Scientist: The target is a copper chaperone from Marininema, with this sequence: MAITVLNVKGMSCDHCKASITGALEKISGVDKVTVDIDAGIAIVEHQETISDINILKEAIEEQGYDVEEG

The starting antibody Fv, numbered sequentially along each chain, is: VH: QVQLVQSGAEVKKPGSSVKVSCKASGYTSSLGIINWVRQAPGQGLEWMGRISSLYQDADYNGKFKGRVTITADKSTSTAYMELSSLRSEDTAVYYCARFRPGIGFSDYWGQGTLVTVSS VL: DIVMTQTPLSLPVTPGEPASISCRSSKSLVDSYGYTSLYWYLQKPGQSPQLLIYQASNRLSGVPDRFSGSGSGTDFTLKISRVEAEDVGVYYCAQKDEDTVTFGGGTKVEIK

This is the structural model for those sequences.
């Protein structure tokens, strides 16, 4: 099991949280997603089969949010 | 920094098909979401459809449904738009545009590809 | 389908004077997240469209502050406080809902 923390800009509401969570959960190998709006982060617990974390960033970016490397 | 480079101009006969390519290059070559927009001579912008390179799903303007196919190849950072059963009114400049996160819409545009349909 | 109506179709201007372009949508452009998905583009002669304003009122970095967007719901305006020669071209509003994009018909700004 691996944990990736992504800095997400522009989150402002619970609906943003649901959108990001849903996009990440569509990726095979994602086990758990925790979104902290106030901290501006998404915490992704995932299998080691996800070797390129850019797939996680792309999922969040497609929802309209910038992702910074943490 | 991101550049979208499209394939060259084409002259086509009515009833044929055209496939326009759009390659992302530069510092980052990720495709992301690619939109296709066309512009007939002297006319406005018309959205044709989009593709998510991550999920490999496409959405189309219903006006073009059945004639347009949009695809993406992540390994080459290239998106494609194919328009079939060409008519003279399909003569236009075809643009690709890349979705920019944070902005929430397309900010990076290709140079355009002129497709001329004539007998 | 959402219809986007721009007025005027043609806007001849004298340099240094203000210009105002209207865009109306057939349906509210407030999305499910509360954002207004309305965008303004400029297409200069012979060029690809370039984004000026996103989400109704936000200027893209590098866009001069003489450009401003306003409006909400269905009624939107792009203003140029003092038109310069480099501002000529066709202005388009655009909307994005969940899966589709619609452009307005365009407003041609030219120097008279």
């Amino acid at each position: 099991m691996a944990i990736t923390v992504l800095n997400v800009k522009g989150m402002s509401c619970d609906h943003c949280k649901a959108s990001i969570t849903g996009a990440l959960e569509k990726i095979s190998g994602v086990d758990k997603v925790t979104v902290d709006i106030d901290a501006g982060i998404a915490i992704v617990e995932h299998q080691e089969t996800i070797s390129d974390i850019n797939i996680l960033k792309e999922a969040i970016e497609e929802q309209g949010y910038d992702v910074e490397e943490g | 920094q991101v550049q979208l480079v499209q394939s060259g101009a084409e002259v086509k006969k009515p009833g044929s098909s055209v496939k326009v390519s759009c390659k992302a290059s530069g510092y980052t070559s990720s495709l992301g979401i690619i939109n296709w927009v066309r512009q007939a001579p002297g006319q406005g912008l018309e959205w044709m459809g989009r593709i998510s390179s991550l999920y490999q799903d496409a959405d189309y303007n219903g006006k073009f449904k059945g004639r347009v196919t949009i695809t993406a190849d992540k390994s080459t950072s290239t998106a494609y738009m194919e328009l079939s059963s060409l008519r003279s009114e399909d003569t236009a400049v075809y643009y690709c545009a890349r979705f920019r996160p944070g902005i929430g819409f397309s900010d990076y545009w290709g140079q355009g590809t002129l497709v001329t349909v004539s007998s | 389908d959402i219809v986007m109506t721009q007025t005027p179709l043609s806007l001849p201007v004298t340099p240094g004077e203000p210009a105002s372009i209207s865009c109306r949508s057939s349906k509210s452009l407030v999305d499910s997240y509360g954002y207004t998905s309305l965008y303004w583009y400029l297409q200069k002669p012979g060029q690809s469209p370039q984004l000026l304003i996103y989400q109704a009122s936000n200027r893209l970095s590098g866009v001069p502050d003489r450009f401003s967007g306003s409006g909400s719901g269905t009624d939107f305006t792009l203003k140029i406080s003092r038109v310069e020669a480099e501002d000529v071209g066709v202005y388009y509003c655009a909307q994005k809902d969940e899966d589709t994009v619609t452009f307005g018909g365009g407003t041609k700004v030219e120097i008279k």

Colleague: Every structure and change in binding described here is predicted, not measured.

Scientist: The first round changes heavy-chain Tyr55 to Leu, light-chain Tyr33 to Asp and light-chain Asp99 to Gly. What happens?

Colleague: Tyr55 hydrogen-bonds to the backbone of target Ala23 and rests against target Lys26, Tyr33 meets target His15, and Asp99 has no stable partner. The variant is expected to be a far weaker binder, so the starting design stays. It cannot be placed reliably on the target. Losing two aromatic contacts may be responsible, but the replacements cannot be separated.

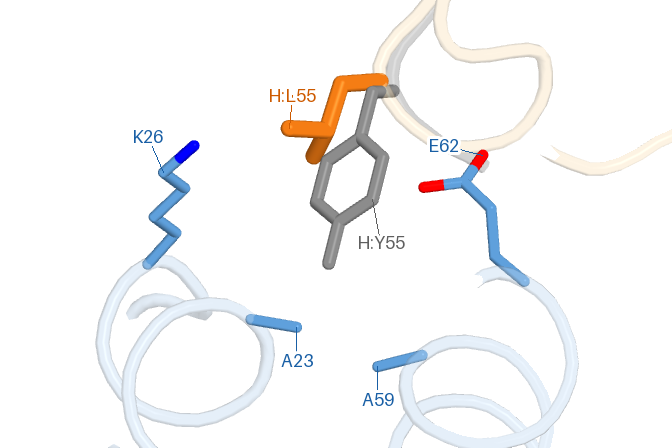
Heavy-chain Tyr55 to Leu, with the old side chain gray, the new one orange, and target Ala23, Lys26, Ala59 and Glu62 blue. Only one of the repeated predictions is pictured each time, with dashes for its possible hydrogen bonds; the description keeps to bonds found in a majority of the models.

Scientist: What about heavy-chain Ile33 to Val, in CDR-H1?

Colleague: Ile33 lies against target Glu62. The score is essentially unchanged, and Ile stays. Val reaches the same glutamate, so the extra carbon seems dispensable.

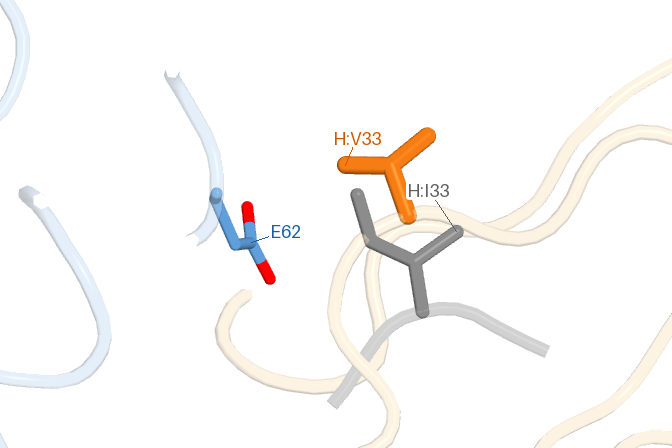
Heavy-chain Ile33 to Val, beside target Glu62.

Scientist: And heavy-chain Asp57 to Glu, in CDR-H2?

Colleague: Asp57 makes no lasting contact. This variant is superior by the score and becomes the best design so far. Glu57 forms a salt bridge with target Lys26, probably because the added methylene brings its carboxylate within reach. Light-chain Tyr33 also gains contact with target Cys16.

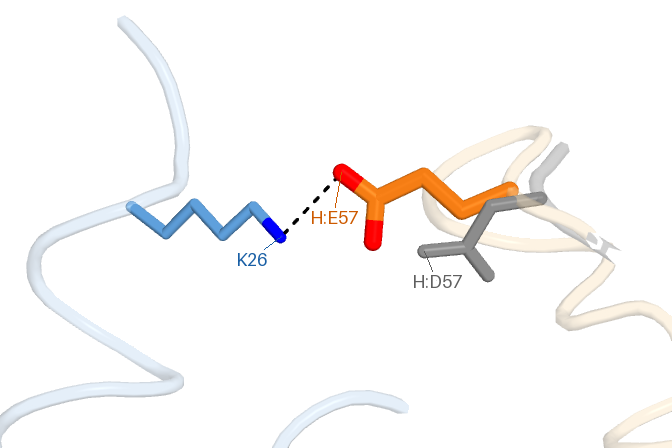
Heavy-chain Asp57 to Glu, beside target Lys26.

Scientist: How does heavy-chain Ser30 to Arg fare with light-chain Tyr35 to His?

Colleague: Ser30 hydrogen-bonds to target Glu58, while Tyr35 grazes target Ser12. The pair scores about level and is not kept. Arg30 trades the hydrogen bond for salt bridges to target Glu58 and Glu61, and His35 holds no contact. The new bridges may only repay the cost of desolvating and ordering the arginine.

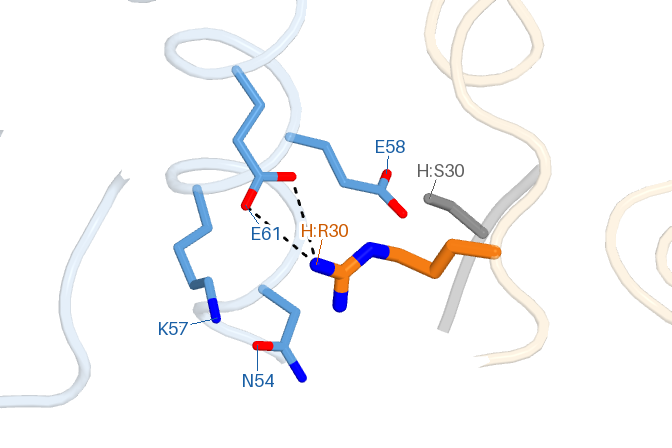
Heavy-chain Ser30 to Arg, near target Glu58 and Glu61.

Scientist: What does heavy-chain Pro101 to Gln do in CDR-H3?

Colleague: Pro101 sits against target Glu61 and Asp66. Predicted binding is similar, so Pro remains. The pose shifts, with Gln101 lying along target Gln63 to Tyr65 and bonding backbone to backbone with Gly64. Other hydrogen bonds form to target Glu61 and Glu62, but aromatic contacts with target Cys16, Glu62 and Gly64 disappear, perhaps cancelling the gain.

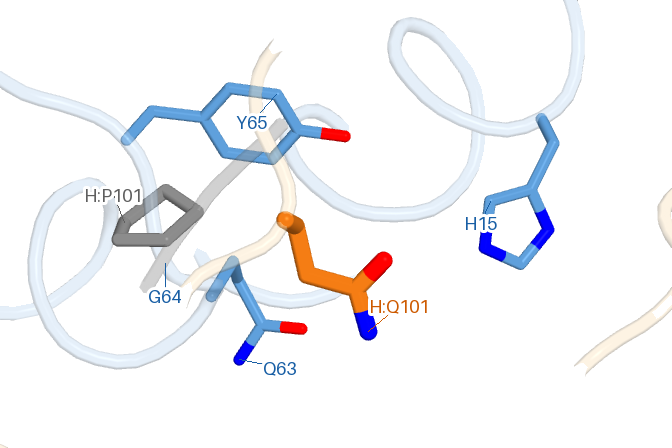
Heavy-chain Pro101 to Gln near target Gln63, Gly64 and Tyr65, with the old binder laid onto the new pose.

Scientist: And light-chain Ser32 to Glu, in CDR-L1?

Colleague: Ser32 only brushes target His15. The score hardly moves, and the replacement is set aside. Glu32 finds no partner, which may be why. Light-chain Tyr35 gains a hydrogen bond to target Ser12, while light-chain Tyr33 leaves target Cys16.

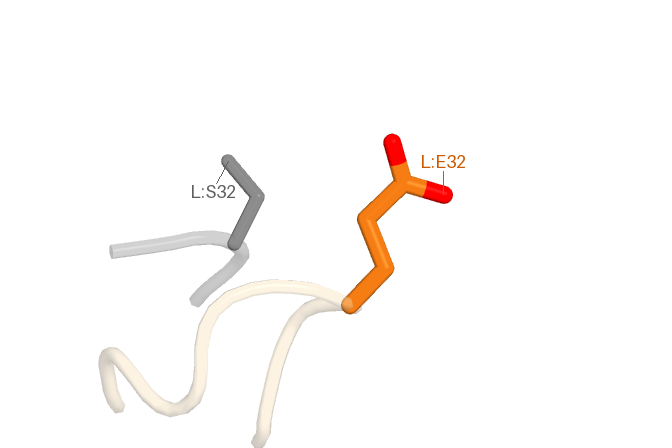
Light-chain Ser32 to Glu, with no target residue close enough to draw.

Scientist: Suppose the heavy chain takes Leu54 to Met, Tyr55 to Phe and Phe99 to Leu?

Colleague: Leu54 covers target Ile55, Glu58 and Ala59, Tyr55 contacts target Ala23, Lys26 and Glu62, and Phe99 meets target Gly64. The result is comparable by the score, and nothing is adopted. Met54 and Phe55 both reach target Ile27, but the Ala23 hydrogen bond goes and Leu99 makes only glancing contact. Gains and losses plausibly balance.

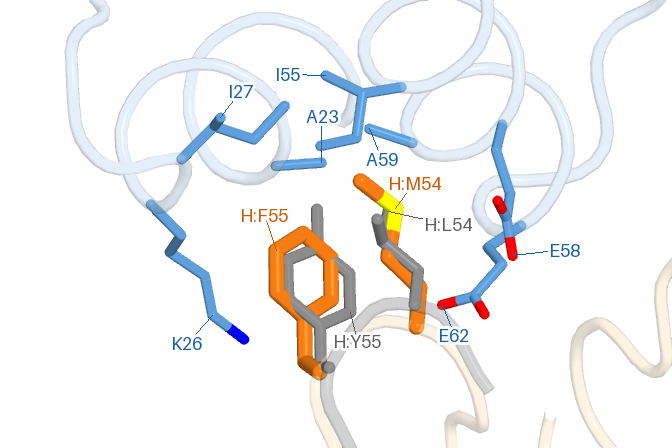
Heavy-chain Tyr55 to Phe and Leu54 to Met, near target Lys26, Ile27, Ile55 and Ala59.

Scientist: What comes of heavy-chain Pro101 to Gln, Ile103 to Glu and Phe105 to Leu, all in CDR-H3?

Colleague: Only Pro101 has steady contacts, with target Glu61 and Asp66. The combination is expected to be a stronger binder and is carried forward. The pose shifts, and the backbones of heavy-chain Ser53 and Leu54 bond to target Glu62. Gln101 hydrogen-bonds to target His15 and Gly64, Glu103 to target Ser12 and the Gly10 backbone, and Leu105 meets target Tyr65. Since Gln101 alone is neutral, the gain probably needs at least one of its companions.

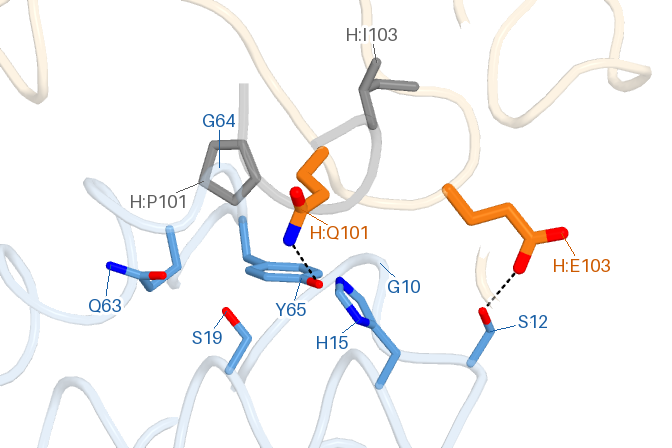
Heavy-chain Pro101 to Gln and Ile103 to Glu near target Gly10, Ser12, His15 and Gly64, with the old binder laid onto the new pose.

Scientist: How about heavy-chain Ile33 to Val together with Tyr55 to Phe?

Colleague: Ile33 touches target Glu62, and Tyr55 engages target Ala23 and Lys26. By the score the pair is superior, giving a new best design so far. Val33 keeps its contact, while Phe55 gives up the Ala23 bond and lies against target Lys26 and Ile27. A plain ring may suit those aliphatic side chains, though each replacement also appears in a neutral round, so neither earns sole credit.

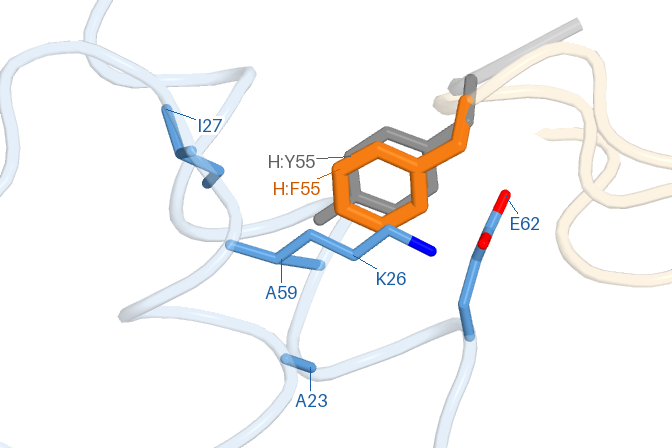
Heavy-chain Tyr55 to Phe, near target Ala23, Lys26 and Ile27.

Scientist: What follows from heavy-chain Ser53 to Asp and Gly102 to Asn, plus light-chain Asp31 to Tyr?

Colleague: Ser53 and Gly102 bond through their backbones to target Glu62 and Gly64 respectively, and Asp31 hydrogen-bonds to target His15. The variant is far inferior by the score and is dropped. Asn102 adds a bond to target Asp66, but Tyr31 loses His15, and heavy-chain Glu103 loses its bond to target Gly10. Those losses may matter, as may putting Asp53 near an acidic helix.

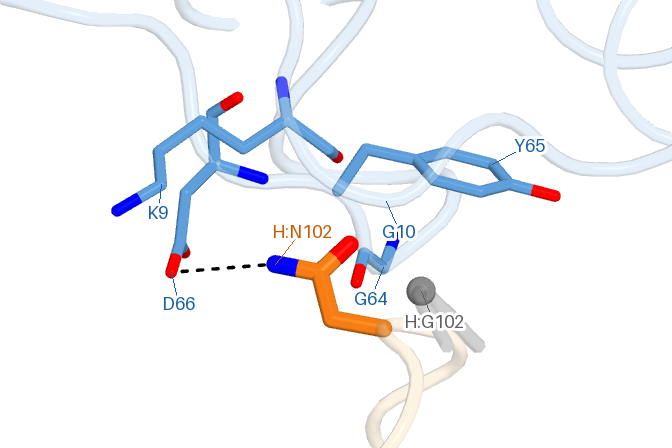
Heavy-chain Gly102 to Asn, near target Gly10, Gly64, Tyr65 and Asp66.

Scientist: And heavy-chain Ser53 to Tyr with Leu54 to Phe?

Colleague: Both backbones bond to target Glu62, and Leu54 nestles against the helix carrying it. A much weaker binder is expected, so neither is kept. The backbone bonds survive, and Phe54 reaches target Ile27 while heavy-chain Phe55 loses it. Three consecutive rings may crowd this loop.

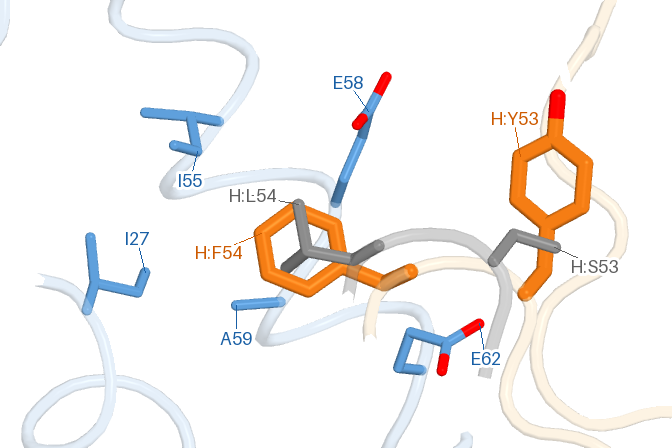
Heavy-chain Leu54 to Phe and Ser53 to Tyr, near target Ile27, Ile55, Glu58 and Glu62.

Scientist: What of heavy-chain Ser53 to Trp, Phe99 to Leu and Leu105 to Phe?

Colleague: Ser53 has its backbone bond to target Glu62, while Phe99 and Leu105 skim the target loop around Gly64. This set is discarded as far inferior by the score. Trp53 keeps the bond, Leu99 has no stable contact, and Phe105 spreads over target Lys9, Gly10, Tyr65 and Asp66. These contacts do not explain the drop, although bulk at heavy-chain position 53 is a suspect.

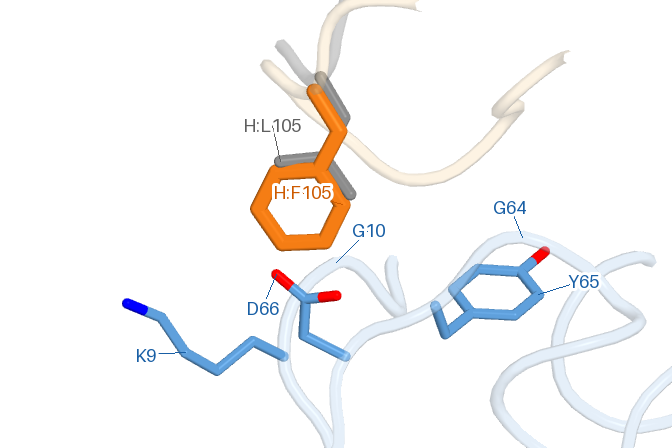
Heavy-chain Leu105 to Phe, near target Lys9, Gly10, Tyr65 and Asp66.

Scientist: How does light-chain Val101 to Thr, in CDR-L3, turn out?

Colleague: Val101 does not engage the target. Expected binding is about the same, and Val stays. Thr makes no contact either, which probably accounts for that.

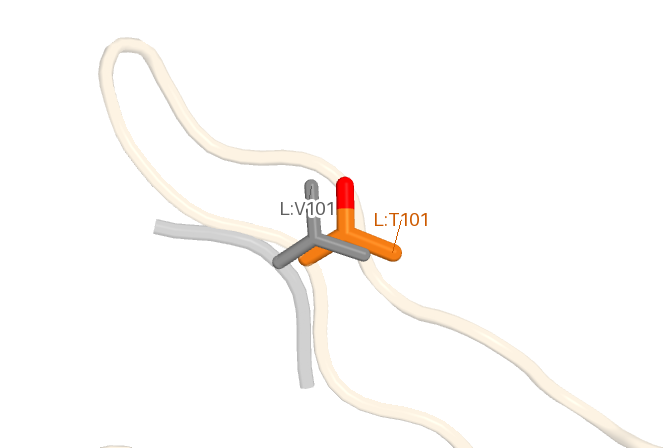
Light-chain Val101 to Thr, with no target residue close enough to draw.

Scientist: What if heavy-chain Gly32 to Thr accompanies light-chain Ser32 to Glu and Val101 to Thr?

Colleague: Gly32 just grazes target Glu62, and the other two have no partners. This is expected to be a stronger binder, and all three enter the best design so far. Thr32 fits against target Glu61 and Glu62, and heavy-chain Gln101 gains target Gln63. The light-chain replacements still touch nothing and are neutral singly, so space filled by Thr32 is the likeliest explanation, though it is not tested alone.

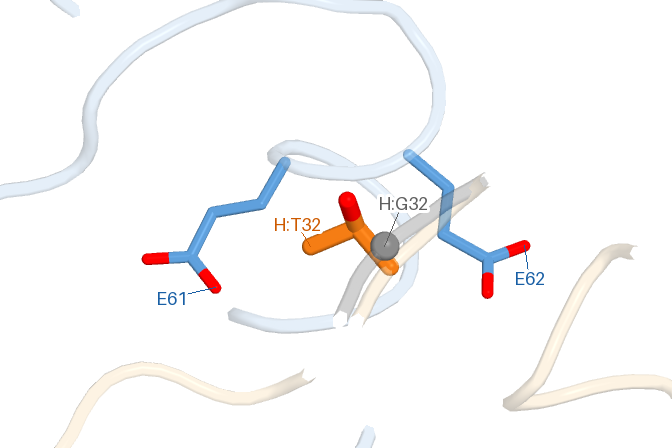
Heavy-chain Gly32 to Thr, beside target Glu61 and Glu62.

Scientist: And heavy-chain Thr32 to Lys and Val33 to Leu, with light-chain Tyr33 to Phe?

Colleague: Thr32 contacts target Glu61 and Glu62, Val33 shares Glu62, and Tyr33 covers target Asp14, His15 and Ala18. The result is inferior by the score and is not retained. Those contacts all persist, and Lys32 adds a salt bridge to Glu61, so the cause is unclear. CDR-H1 may prefer beta-branched side chains here.

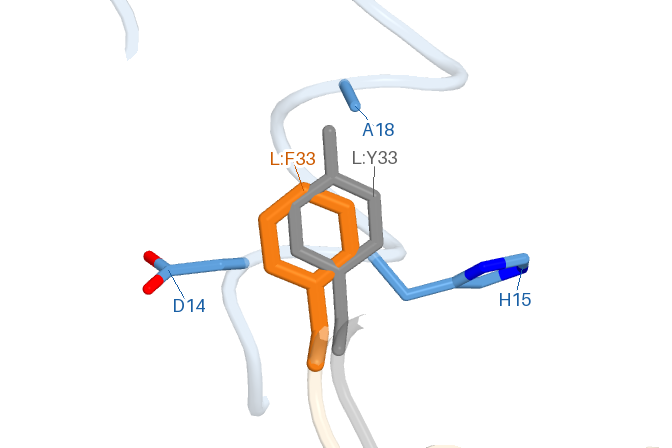
Light-chain Tyr33 to Phe, near target Asp14, His15 and Ala18.

Scientist: What happens with heavy-chain Val33 to Ile, Phe55 to Tyr and Glu103 to Ile?

Colleague: Val33 touches target Glu62, Phe55 target Lys26 and Ile27, and Glu103 target Gly10 and Ser12. Restoring these starting residues is expected to give a weaker binder, so the best design so far stands. Ile33 and Ile103 preserve the contacts, including the backbone bond to Gly10, but Tyr55 loses Ile27. That loss may contribute, though this round does not isolate it.

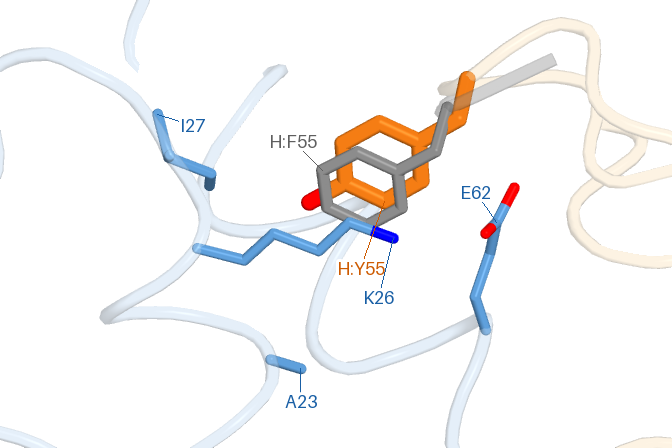
Heavy-chain Phe55 to Tyr, near target Ala23, Lys26 and Ile27.

Scientist: How do heavy-chain Ser53 to Tyr and Gln101 to Leu fare?

Colleague: Ser53 now bonds to target Glu62 through both backbone and hydroxyl, and Gln101 lines target Gln63, Gly64 and Tyr65. By the score the pair is far inferior, and it is left behind. Both positions keep only their backbone bonds, and heavy-chain Phe55 slips off target Ile27. Either polar side chain could be important to the fit.

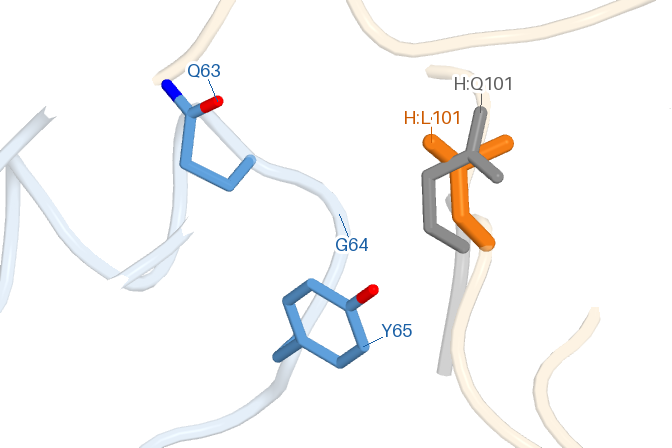
Heavy-chain Gln101 to Leu, near target Gln63, Gly64 and Tyr65.

Scientist: And heavy-chain Leu54 to Ile with Phe55 to Glu?

Colleague: Leu54 rests on target Ile55, Glu58 and Ala59, and Phe55 on target Lys26 and Ile27. The variant is expected to be a far weaker binder and is rejected. Ile54 loses target Ile55 and Ala59, Glu55 scarcely reaches Lys26, and the salt bridge from heavy-chain Glu57 breaks. Uncovering this hydrophobic patch and placing a charge beside it is probably costly.

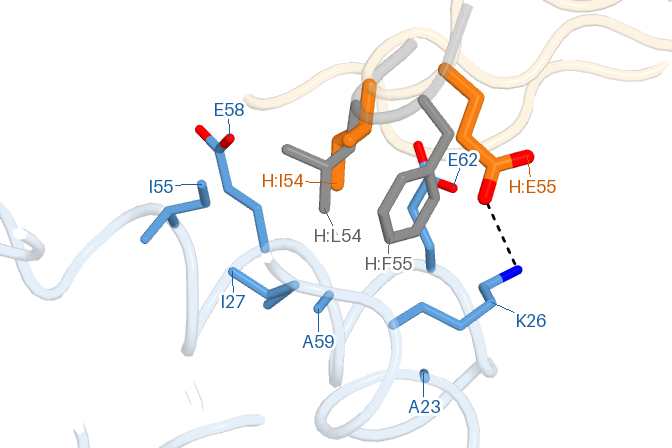
Heavy-chain Leu54 to Ile and Phe55 to Glu, near target Lys26, Ile27, Ile55 and Ala59.

Scientist: Which design is best overall?

Colleague: It carries heavy-chain Thr32, Val33, Phe55, Glu57, Gln101, Glu103 and Leu105, with light-chain Glu32 and Thr101, and is far superior to the start by the score. Its sequence is: VH: QVQLVQSGAEVKKPGSSVKVSCKASGYTSSLTVINWVRQAPGQGLEWMGRISSLFQEADYNGKFKGRVTITADKSTSTAYMELSSLRSEDTAVYYCARFRQGEGLSDYWGQGTLVTVSS VL: DIVMTQTPLSLPVTPGEPASISCRSSKSLVDEYGYTSLYWYLQKPGQSPQLLIYQASNRLSGVPDRFSGSGSGTDFTLKISRVEAEDVGVYYCAQKDEDTTTFGGGTKVEIK

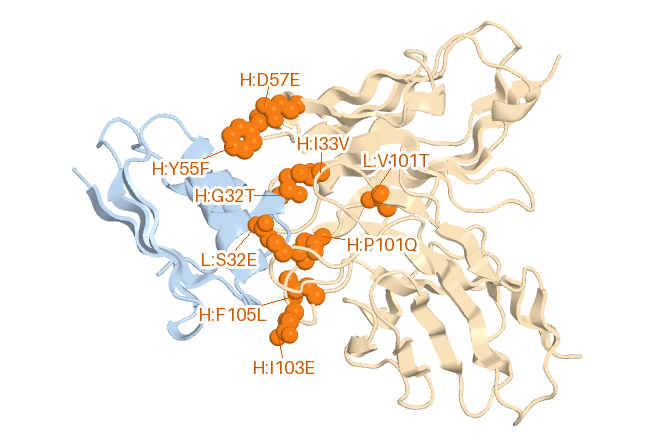
The final complex, with the target pale blue, the binder pale orange and side chains that differ from the start as orange spheres.

Scientist: So what does this target want from a binder?

Colleague: The predictions favor compact side chains around target Glu62, with heavy-chain Thr32 and Val33 for packing and Ser52 and Ser53 for hydrogen bonds. They favor nonpolar heavy-chain Leu54 and Phe55 over target Ile27, Ile55 and Ala59, and an acid as long as heavy-chain Glu57 to reach target Lys26. Heavy-chain Lys74 and Arg100 supply opposite charges for target Glu58 and Asp66.

In the preferred pose, heavy-chain Gln101, Gly102 and Glu103 pair their backbones with target Gly64 and Gly10, while light-chain Asp31, Tyr33 and Tyr35 offer target His15 a hydrogen bond and aromatic rings.

The predictions argue against bulky or acidic residues at heavy-chain position 53 and against losing the ring at heavy-chain position 55, although that evidence comes from combined replacements. Extra salt bridges to target Glu61 bring no predicted gain in the combinations tried, so an added contact alone is no reason to keep a replacement.